# Nanobody variants against a bacterial DM2 domain-containing protein

A phenylalanine on a helix, with methionines and a tryptophan nearby, is the most distinctive residue of this site on the target, a bacterial DM2 domain-containing protein. Threonines and charged side chains share the surface with these hydrophobic groups.

Target sequence: MAKKSTTSTTRKPNAALMKPVQPDEALAKIVGSTPLPRGELTKKLWDYIKKHKLQDETKKTNINADENLKVVFGGKKQVTMFEMTKLVSGHVK

Starting nanobody: QLQLVESGGGLVQPGGSLRLSCEASGFTVDDYEMAWYRQAPGKQRELVAFIFIGDYTIYADSVKGRFTISRDNAKNTVYLQMNSLRPEDTAIYYCAKGDFDDEDPAGIYWGKGTPVTVSS

Predicted starting complex, target first:
Amino acid sequence: MAKKSTTSTTRKPNAALMKPVQPDEALAKIVGSTPLPRGELTKKLWDYIKKHKLQDETKKTNINADENLKVVFGGKKQVTMFEMTKLVSGHVK
Amino acid sequence: QLQLVESGGGLVQPGGSLRLSCEASGFTVDDYEMAWYRQAPGKQRELVAFIFIGDYTIYADSVKGRFTISRDNAKNTVYLQMNSLRPEDTAIYYCAKGDFDDEDPAGIYWGKGTPVTVSS
């Protein structure tokens, strides 16, 4: 067992989520164009959101779109965190 | 047979601690976004803590620094550690699972809730 992860994971149930996904052109402006696992995508997405102060100041569970995120959000100016996760999933391949 | 069963609620004095558990069945907790929400009487249900796939976490400002969301994949359970509890933390606490199926635009599956009362 070279990586030991196989010994702990008879339940490799998140193997599909560990597989790198390919951001499309719109999402690449936020997370880069290099394929990456969903966990790394989430980290880069939140780094972008924090850097550009896109969490709503009144309702911190809402994300406000800048020009780049608006394309990912399908033109919406504001979405919830669960909505954001679903919309981002539509921009990977 | 998808289920979320919350436990660990109860009565606690201000400044005290509780740990809430959300035991999942029918799915693996680390494959989904999971969250804790709460609803005080007469108030709207509000996010308390959110854990993303990949274990990035977000907290409501009112609980940041006092509450910690985590998960234990061996027990298929999500936790909310609540410290330094205040009377305004009194609410029913709900475990929530993200669901990305195209039939549900909200994408949330809710547990039944566990009540927490913070009172002297």
């Amino acid at each position: 067992m070279a990586k030991k992860s196989t010994t702990s994971t008879t339940r490799k149930p998140n193997a599909a989520l560990m597989k790198p996904v390919q951001p499309d052109e719109a999402l690449a402006k936020i997370v880069g164009s290099t394929p990456l696992p969903r966990g790394e995508l989430t980290k880069k997405l939140w780094d972008y959101i924090k850097k550009h102060k896109l969490q709503d100041e009144t309702k911190k569970t809402n994300i406000n779109a800048d020009e780049n995120l608006k394309v990912v959000f399908g033109g919406k100016k504001q979405v919830t965190m669960f909505e954001m996760t679903k919309l981002v999933s539509g921009h990977v391949k | 047979q998808l289920q979320l069963v919350e436990s660990g609620g109860g009565l606690v004095q201000p400044g005290g601690s509780l740990r809430l558990s959300c035991e999942a069945s029918g799915f693996t907790v680390d494959d989904y976004e999971m969250a804790w929400y709460r609803q005080a009487p007469g108030k709207q249900r509000e996010l308390v803590a959110f854990i993303f796939i990949g274990d990035y976490t977000i907290y409501a400002d009112s609980v940041k620094g006092r509450f910690t969301i985590s998960r234990d994949n061996a027990k298929n359970t999500v936790y909310l550690q609540m410290n330094s509890l205040r009377p305004e933390d009194t609410a029913i606490y709900y475990c929530a699972k993200g669901d990305f199926d195209d039939e549900d635009p909200a994408g949330i599956y809710w547990g039944k809730g566990t009540p927490v009362t913070v009172s002297s």

All structures and binding effects described here are computed predictions, not laboratory measurements. Residues are numbered sequentially along each chain, without an antibody numbering scheme. Each mutant is made from the running best, which at first is the starting nanobody.

## 1. G98S

Against the running best, G98S has a large advantage in predicted binding. Gly98, in the binder's CDR3, only grazes target Phe82, whereas serine rests against it, plausibly filling a small gap. The pose also shifts: binder Asp31 gains a hydrogen bond to target Asn14, and binder Phe50 and Phe52 reach target Thr85 and Met84, respectively. The benefit may owe as much to this resettling as to the serine's own contact. G98S is carried forward.

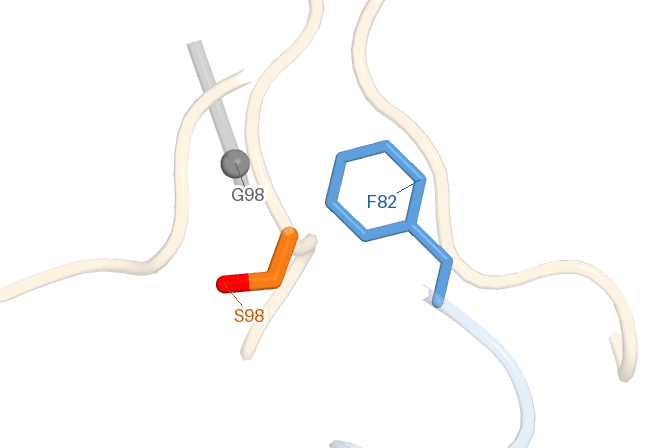
G98S beside target Phe82, with the old side chain in gray, the new one in orange and the target in blue. Only one of the repeated predictions is pictured each time, with dashes for its possible hydrogen bonds; the text goes by what most predictions agree on, which may be fewer bonds.

## 2. D30N+F52N

D30N+F52N is predicted to bind far more weakly than the running best. Beforehand, Asp30 in CDR1 touches target Leu17, and Phe52 in CDR2 lies against target Thr42, Trp46, Met81, Met84 and Thr85. The mutant cannot be placed reliably on the target. A small polar amide is probably a poor substitute for a ring in such hydrophobic surroundings, although the two replacements are not tested separately.

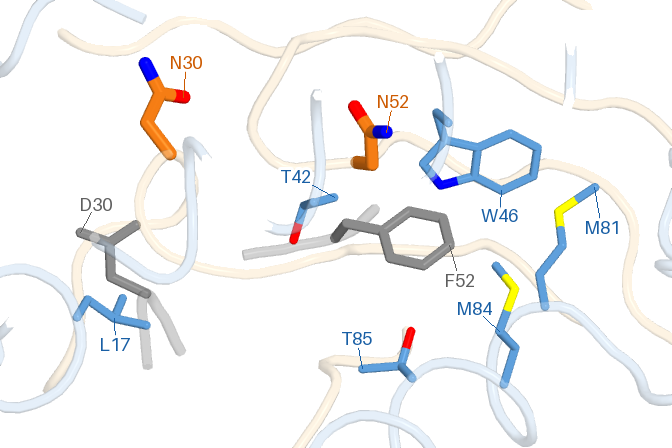
D30N+F52N with target Leu17, Thr42, Trp46, Met81, Met84 and Thr85.

## 3. Y59K+I108L

Built into the running best, Y59K+I108L greatly loosens modelled binding. Tyr59 in CDR2 brushes target Thr61 and Ile108 in CDR3 leans on target Phe82, but neither new side chain keeps a stable contact. Binder Phe52 also parts from target Met81 and Met84, and binder Asp104 loses its backbone hydrogen bond to target Lys86. Leucine branches differently from isoleucine and may fit less well, though the lysine could equally be responsible.

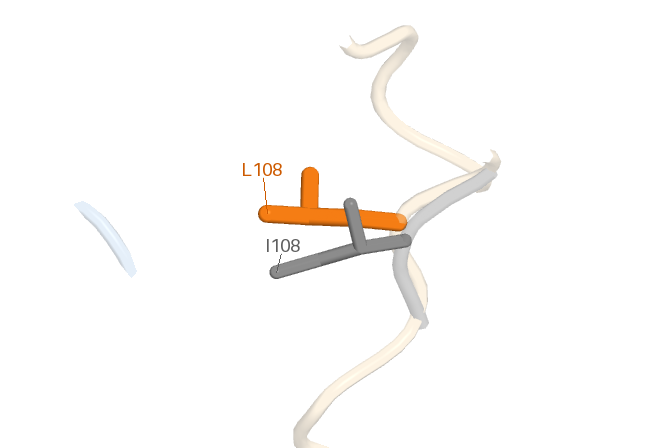
I108L, with the old binder laid onto the new pose and no target residue near enough to draw.

## 4. F50L

F50L, compared with the running best, is predicted to reduce affinity sharply. Phe50 in CDR2 sits against target Met81, Phe82 and Thr85, and with leucine there no dependable complex emerges. Since this replacement comes alone, hydrophobic character by itself appears insufficient. The position probably needs the reach and flat face of the ring.

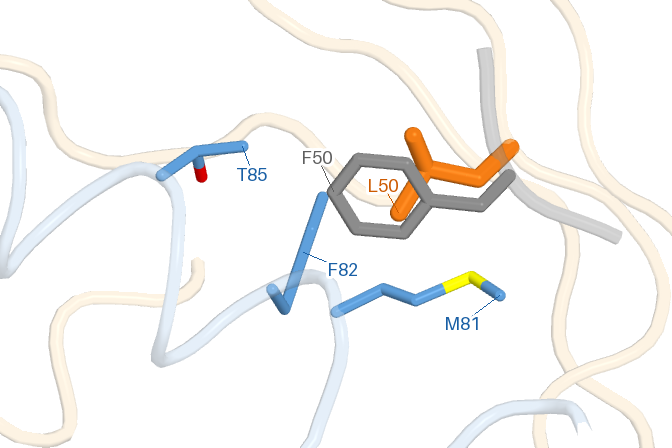
F50L with target Met81, Phe82 and Thr85.

## 5. S98Y+D104E

For complex formation, the computed consequence of S98Y+D104E is a large loss. In CDR3, Ser98 contacts target Phe82, and the backbone of Asp104 hydrogen-bonds to target Lys86. The mutant's binding geometry is unresolved. Glutamate could in principle keep a backbone bond, so crowding by the bulky tyrosine is the likelier cause, though unproven.

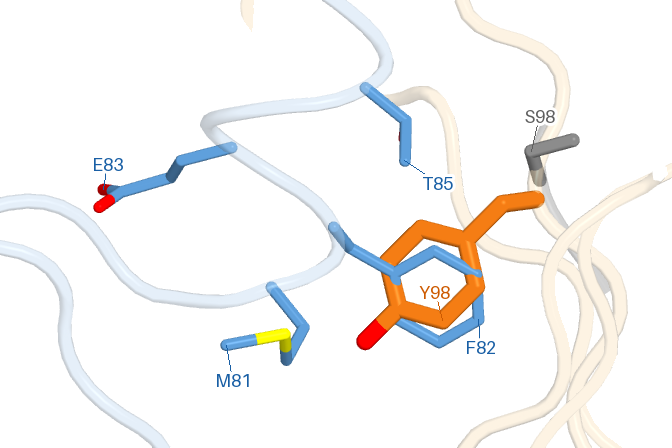
S98Y laid onto the earlier design's pose, with target Met81, Phe82, Glu83 and Thr85.

## 6. Y56P+D102G

Between Y56P+D102G and the running best, predicted binding strongly favors the running best. Tyr56 in CDR2 lies against target Trp46 and hydrogen-bonds to target Lys50, while Asp102 in CDR3 only skims target Lys86. No trustworthy pose is found for the mutant. Proline removes both the aromatic ring and its hydroxyl and constrains the backbone, while glycine may make CDR3 more mobile.

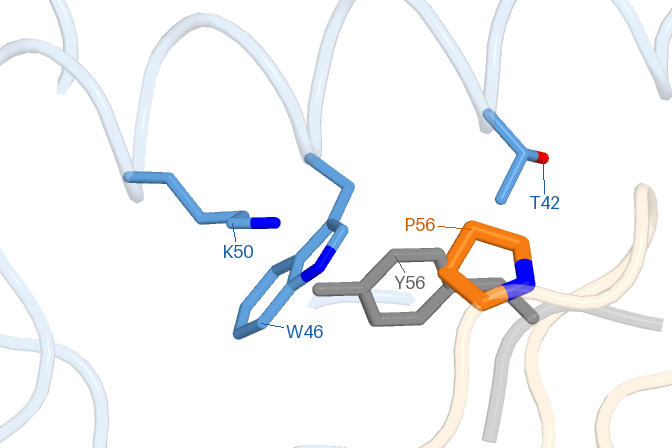
Y56P with target Thr42, Trp46 and Lys50.

## 7. Y56N+D102L

Y56N+D102L is modelled as a much weaker binder than the running best. Its placement is too uncertain to assign contacts. Asparagine can form hydrogen bonds, but it is probably too short to cover target Trp46 and reach target Lys50 as binder Tyr56 does. The leucine also removes a negative charge near target Lys86, so the loss cannot be assigned to binder position 56 alone.

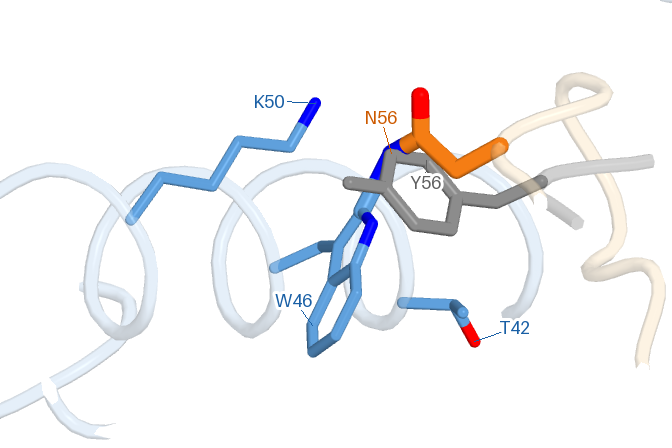
Y56N with target Thr42, Trp46 and Lys50.

## 8. F50A+F52I

Introduced into the running best, F50A+F52I is expected to loosen binding severely. Together these CDR2 rings span the target from Thr42 and Trp46 to Met81, Phe82, Met84 and Thr85. Without them the nanobody finds no convincing position. Alanine and isoleucine are nonpolar but offer much less surface, and the result agrees with the effect of shrinking binder Phe50 alone.

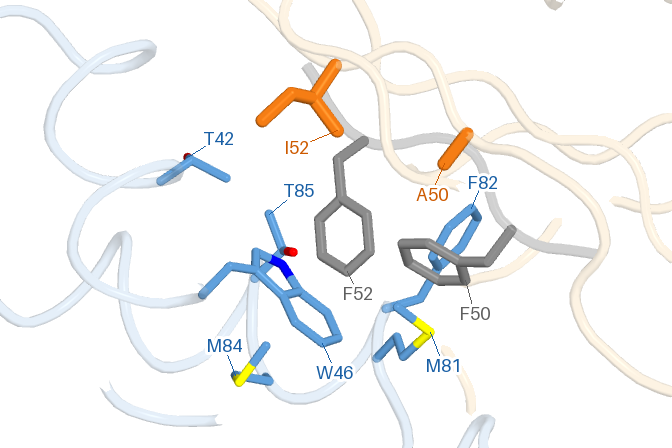
F50A+F52I with target Thr42, Trp46, Met81, Phe82, Met84 and Thr85.

## 9. I58P+A96L

I58P+A96L is predicted to lower affinity far below that of the running best. Ile58 in CDR2 contacts target Trp46 and Met81, and Ala96 at the base of CDR3 touches target Phe82. The mutant yields no reliable arrangement of the two chains. Proline may distort the CDR2 backbone, leucine may overfill a space suited to a methyl group, or both may happen.

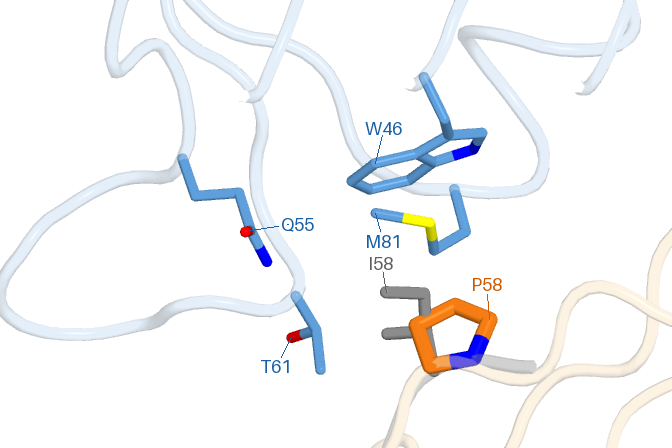
I58P laid onto the earlier design's pose, with target Trp46, Gln55, Thr61 and Met81.

## 10. A35Y+F52Y

A35Y+F52Y brings a large predicted loss in complex formation. Ala35 in CDR1 sits against target Phe82, and binder Phe52 lies among target Thr42, Trp46, Met81, Met84 and Thr85. How the mutant would dock is unclear. The first tyrosine adds considerable bulk at an existing contact, and the second brings a hydroxyl into a largely nonpolar patch. Either could keep the surfaces from closing together.

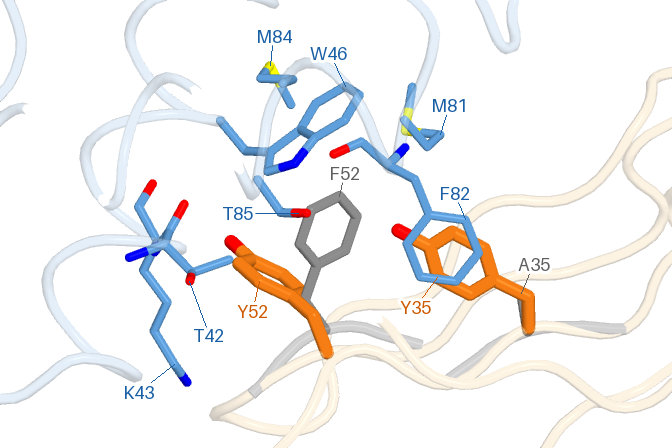
A35Y+F52Y laid onto the earlier design's pose, with target Thr42, Lys43, Trp46, Met81, Phe82, Met84 and Thr85.

## 11. I53M+I58Q

Set against I53M+I58Q, the running best keeps the advantage in predicted binding. In CDR2, Ile53 touches target Leu17 and Arg38, whereas methionine retains only the arginine contact. Binder Gln58 still meets target Trp46 and Met81 and adds a hydrogen bond to target Gln55. That bond does not rescue the pair, perhaps because burying an amide against hydrophobic groups has a cost, or because the lost leucine contact matters more.

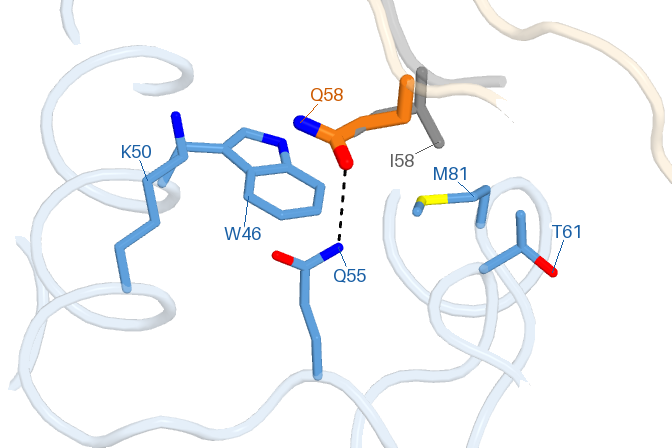
I58Q with target Trp46, Lys50, Gln55, Thr61 and Met81.

## 12. S98G+F100D

S98G+F100D is predicted to bind more strongly than the running best. Binder position 98 returns to glycine and to a marginal contact with target Phe82. Phe100 in CDR3, which has no stable partner in the running best, becomes an aspartate just within reach of target Lys86. Binder Asp101 gains a backbone hydrogen bond to that lysine, and binder Ala106 meets target Glu83.

Serine outperformed glycine in mutant 1, so F100D is the likelier source of the gain, possibly by drawing the loop toward a positive charge. It is not tested alone, however. Both replacements are carried forward.

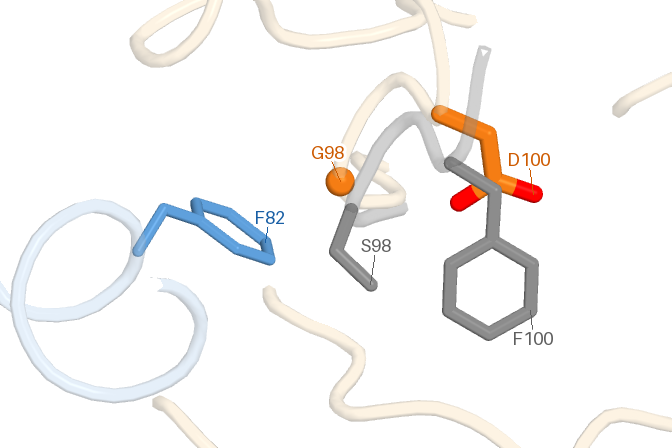
S98G+F100D near target Phe82, with the old binder laid onto the new pose.

## 13. Y56W

Placed in the new running best, Y56W greatly loosens computed binding. Binder Tyr56 contacts target Thr42 and Trp46 and hydrogen-bonds to target Lys50, but tryptophan keeps only the Trp46 contact. Binder Glu33 gains a contact with target Phe82, while binder Leu47, Phe50 and Phe52 separate from target Met81, Thr85 and Trp46, respectively. The larger ring lacks tyrosine's hydroxyl and seems to disturb its neighbors' fit.

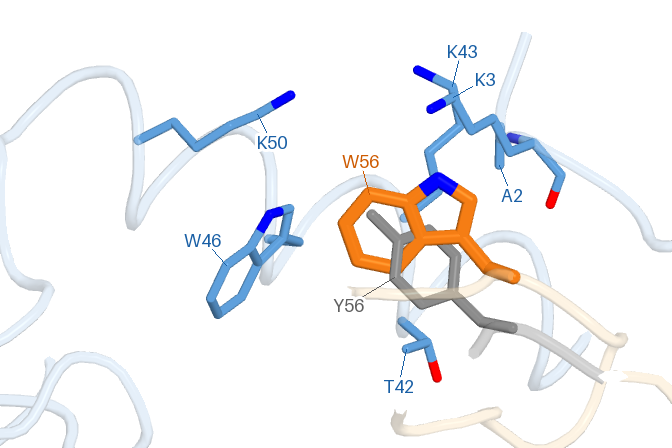
Y56W with target Ala2, Lys3, Thr42, Lys43, Trp46 and Lys50.

## 14. F50L

F50L, compared with the current running best, is again predicted to cut affinity steeply. Binder Phe50 still lies against target Met81, Phe82 and Thr85, and the leucine mutant again has no well-defined pose. The preference for phenylalanine therefore holds with both versions of CDR3.

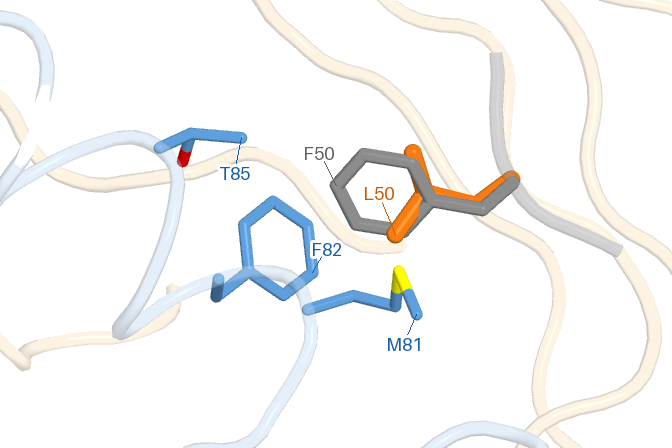
F50L laid onto the earlier design's pose, with target Met81, Phe82 and Thr85.

## 15. D55E+Y56E

The modelled effect of D55E+Y56E on complex formation is a heavy loss. Asp55 in CDR2 forms a salt bridge with target Arg11, but glutamate holds no lasting contact despite having the same charge. Binder Glu56 merely brushes target Thr42, Lys43 and Trp46, without the tyrosine's hydrogen bond to target Lys50. A negative charge near lysines apparently cannot make up for the missing ring and salt bridge.

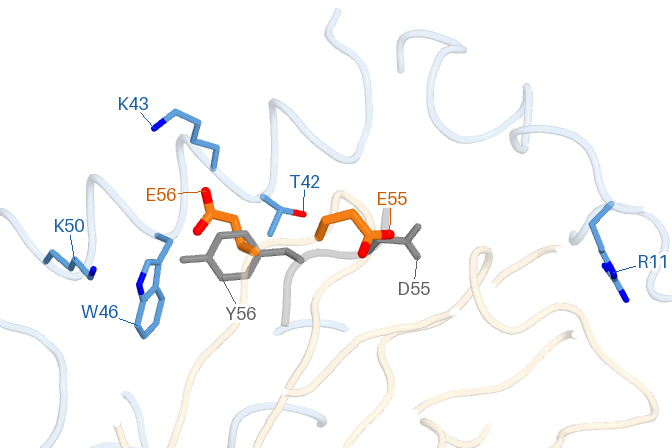
D55E+Y56E with target Arg11, Thr42, Lys43, Trp46 and Lys50.

## 16. E33D+D99S

Between E33D+D99S and the running best, the advantage in predicted binding goes to the mutant. Glu33 in CDR1 touches target Thr85. The shorter aspartate keeps that contact, adds a hydrogen bond to the threonine and also meets target Phe82. In CDR3, Ser99 preserves the backbone hydrogen bond that Asp99 makes to target Lys86.

Elsewhere, binder Tyr56 reaches target Lys43 and binder Pro105 reaches target Glu83. In exchange, binder Ala35 and Tyr37 leave target Phe82, and binder Phe50 leaves target Thr85. The new hydrogen bond is a plausible contributor, but the replacements cannot be credited separately. Both are carried forward.

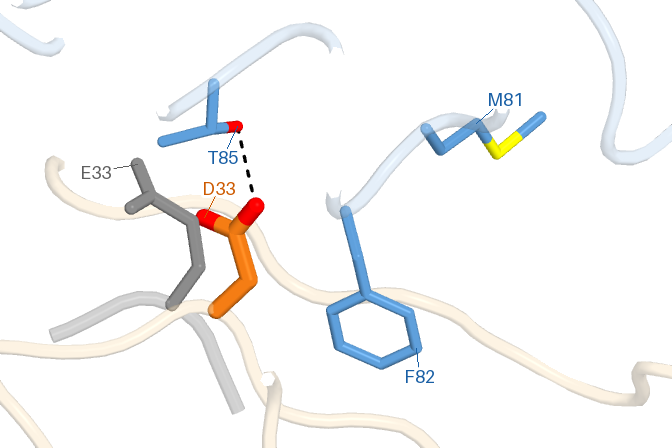
E33D with target Met81, Phe82 and Thr85.

## 17. F52V+G98Y

F52V+G98Y is expected to bind far more weakly than the running best. Binder Phe52 rests on target Thr42, Trp46 and Met81, while binder Gly98 lies at the edge of target Phe82. No credible complex is obtained for the mutant. Valine may leave a hollow while tyrosine crowds the target's ring, in line with the earlier paired replacements at these positions.

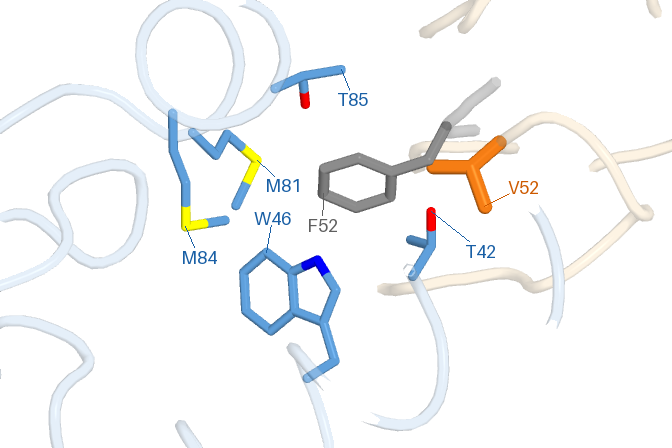
F52V with target Thr42, Trp46, Met81, Met84 and Thr85.

## 18. G98D+I108E

Added to the running best, G98D+I108E loosens predicted binding by a wide margin. Binder Asp98 contacts target Phe82 more fully than glycine does and forms a salt bridge with target Lys86. Binder Glu108 touches the same ring, as isoleucine does, while binder Pro105 loses target Glu83. The contacts alone do not explain so large a drop. One possibility is that stripping water from carboxylates beside a nonpolar ring costs more than the salt bridge returns.

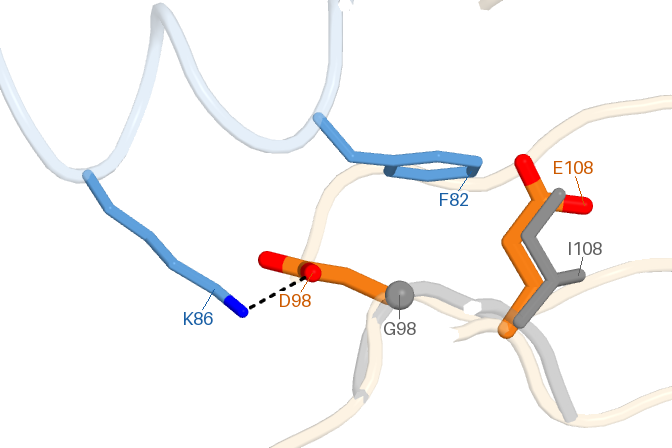
G98D+I108E near target Phe82 and Lys86, with the old binder laid onto the new pose.

## The final design and what the target favors

The best design overall is mutant 16. It differs from the starting nanobody by E33D+D99S+F100D and is predicted to bind far better, with a confidently modelled interface.

Final sequence: QLQLVESGGGLVQPGGSLRLSCEASGFTVDDYDMAWYRQAPGKQRELVAFIFIGDYTIYADSVKGRFTISRDNAKNTVYLQMNSLRPEDTAIYYCAKGSDDDEDPAGIYWGKGTPVTVSS

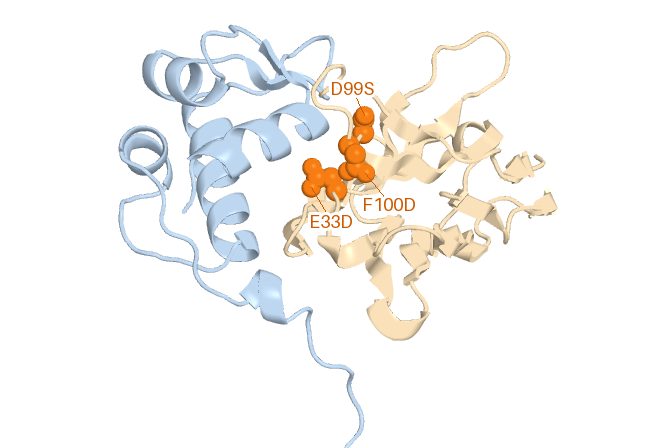
The whole final complex, with the target in pale blue, the binder in pale orange and the side chains that differ from the start as orange spheres.

The predictions favor an aromatic and hydrophobic CDR2 face over target Trp46, Met81 and Phe82. The clearest evidence, from single replacements, supports phenylalanine at binder position 50 and tyrosine at 56, where it also hydrogen-bonds to target Lys50. Binder Phe52, Ile58 and Ile108 complete this core and appear worth keeping, although they are only ever changed alongside another residue.

Around target Phe82, the favored binder side chains are small: alanine at 35 and 96, and glycine or serine at 98. Nearby, the best combination has binder Asp33 hydrogen-bonding to target Thr85, together with Ser99 and Asp100 in a CDR3 whose backbone engages target Lys86.

The predictions disfavor designs that shrink or enlarge the CDR2 rings, put proline in that loop, or bring bulky groups to binder positions 35, 96 or 98. They also disfavor acids at binder positions 98 and 108 together. A new hydrogen bond or salt bridge does not appear to pay when it comes at the expense of hydrophobic contact.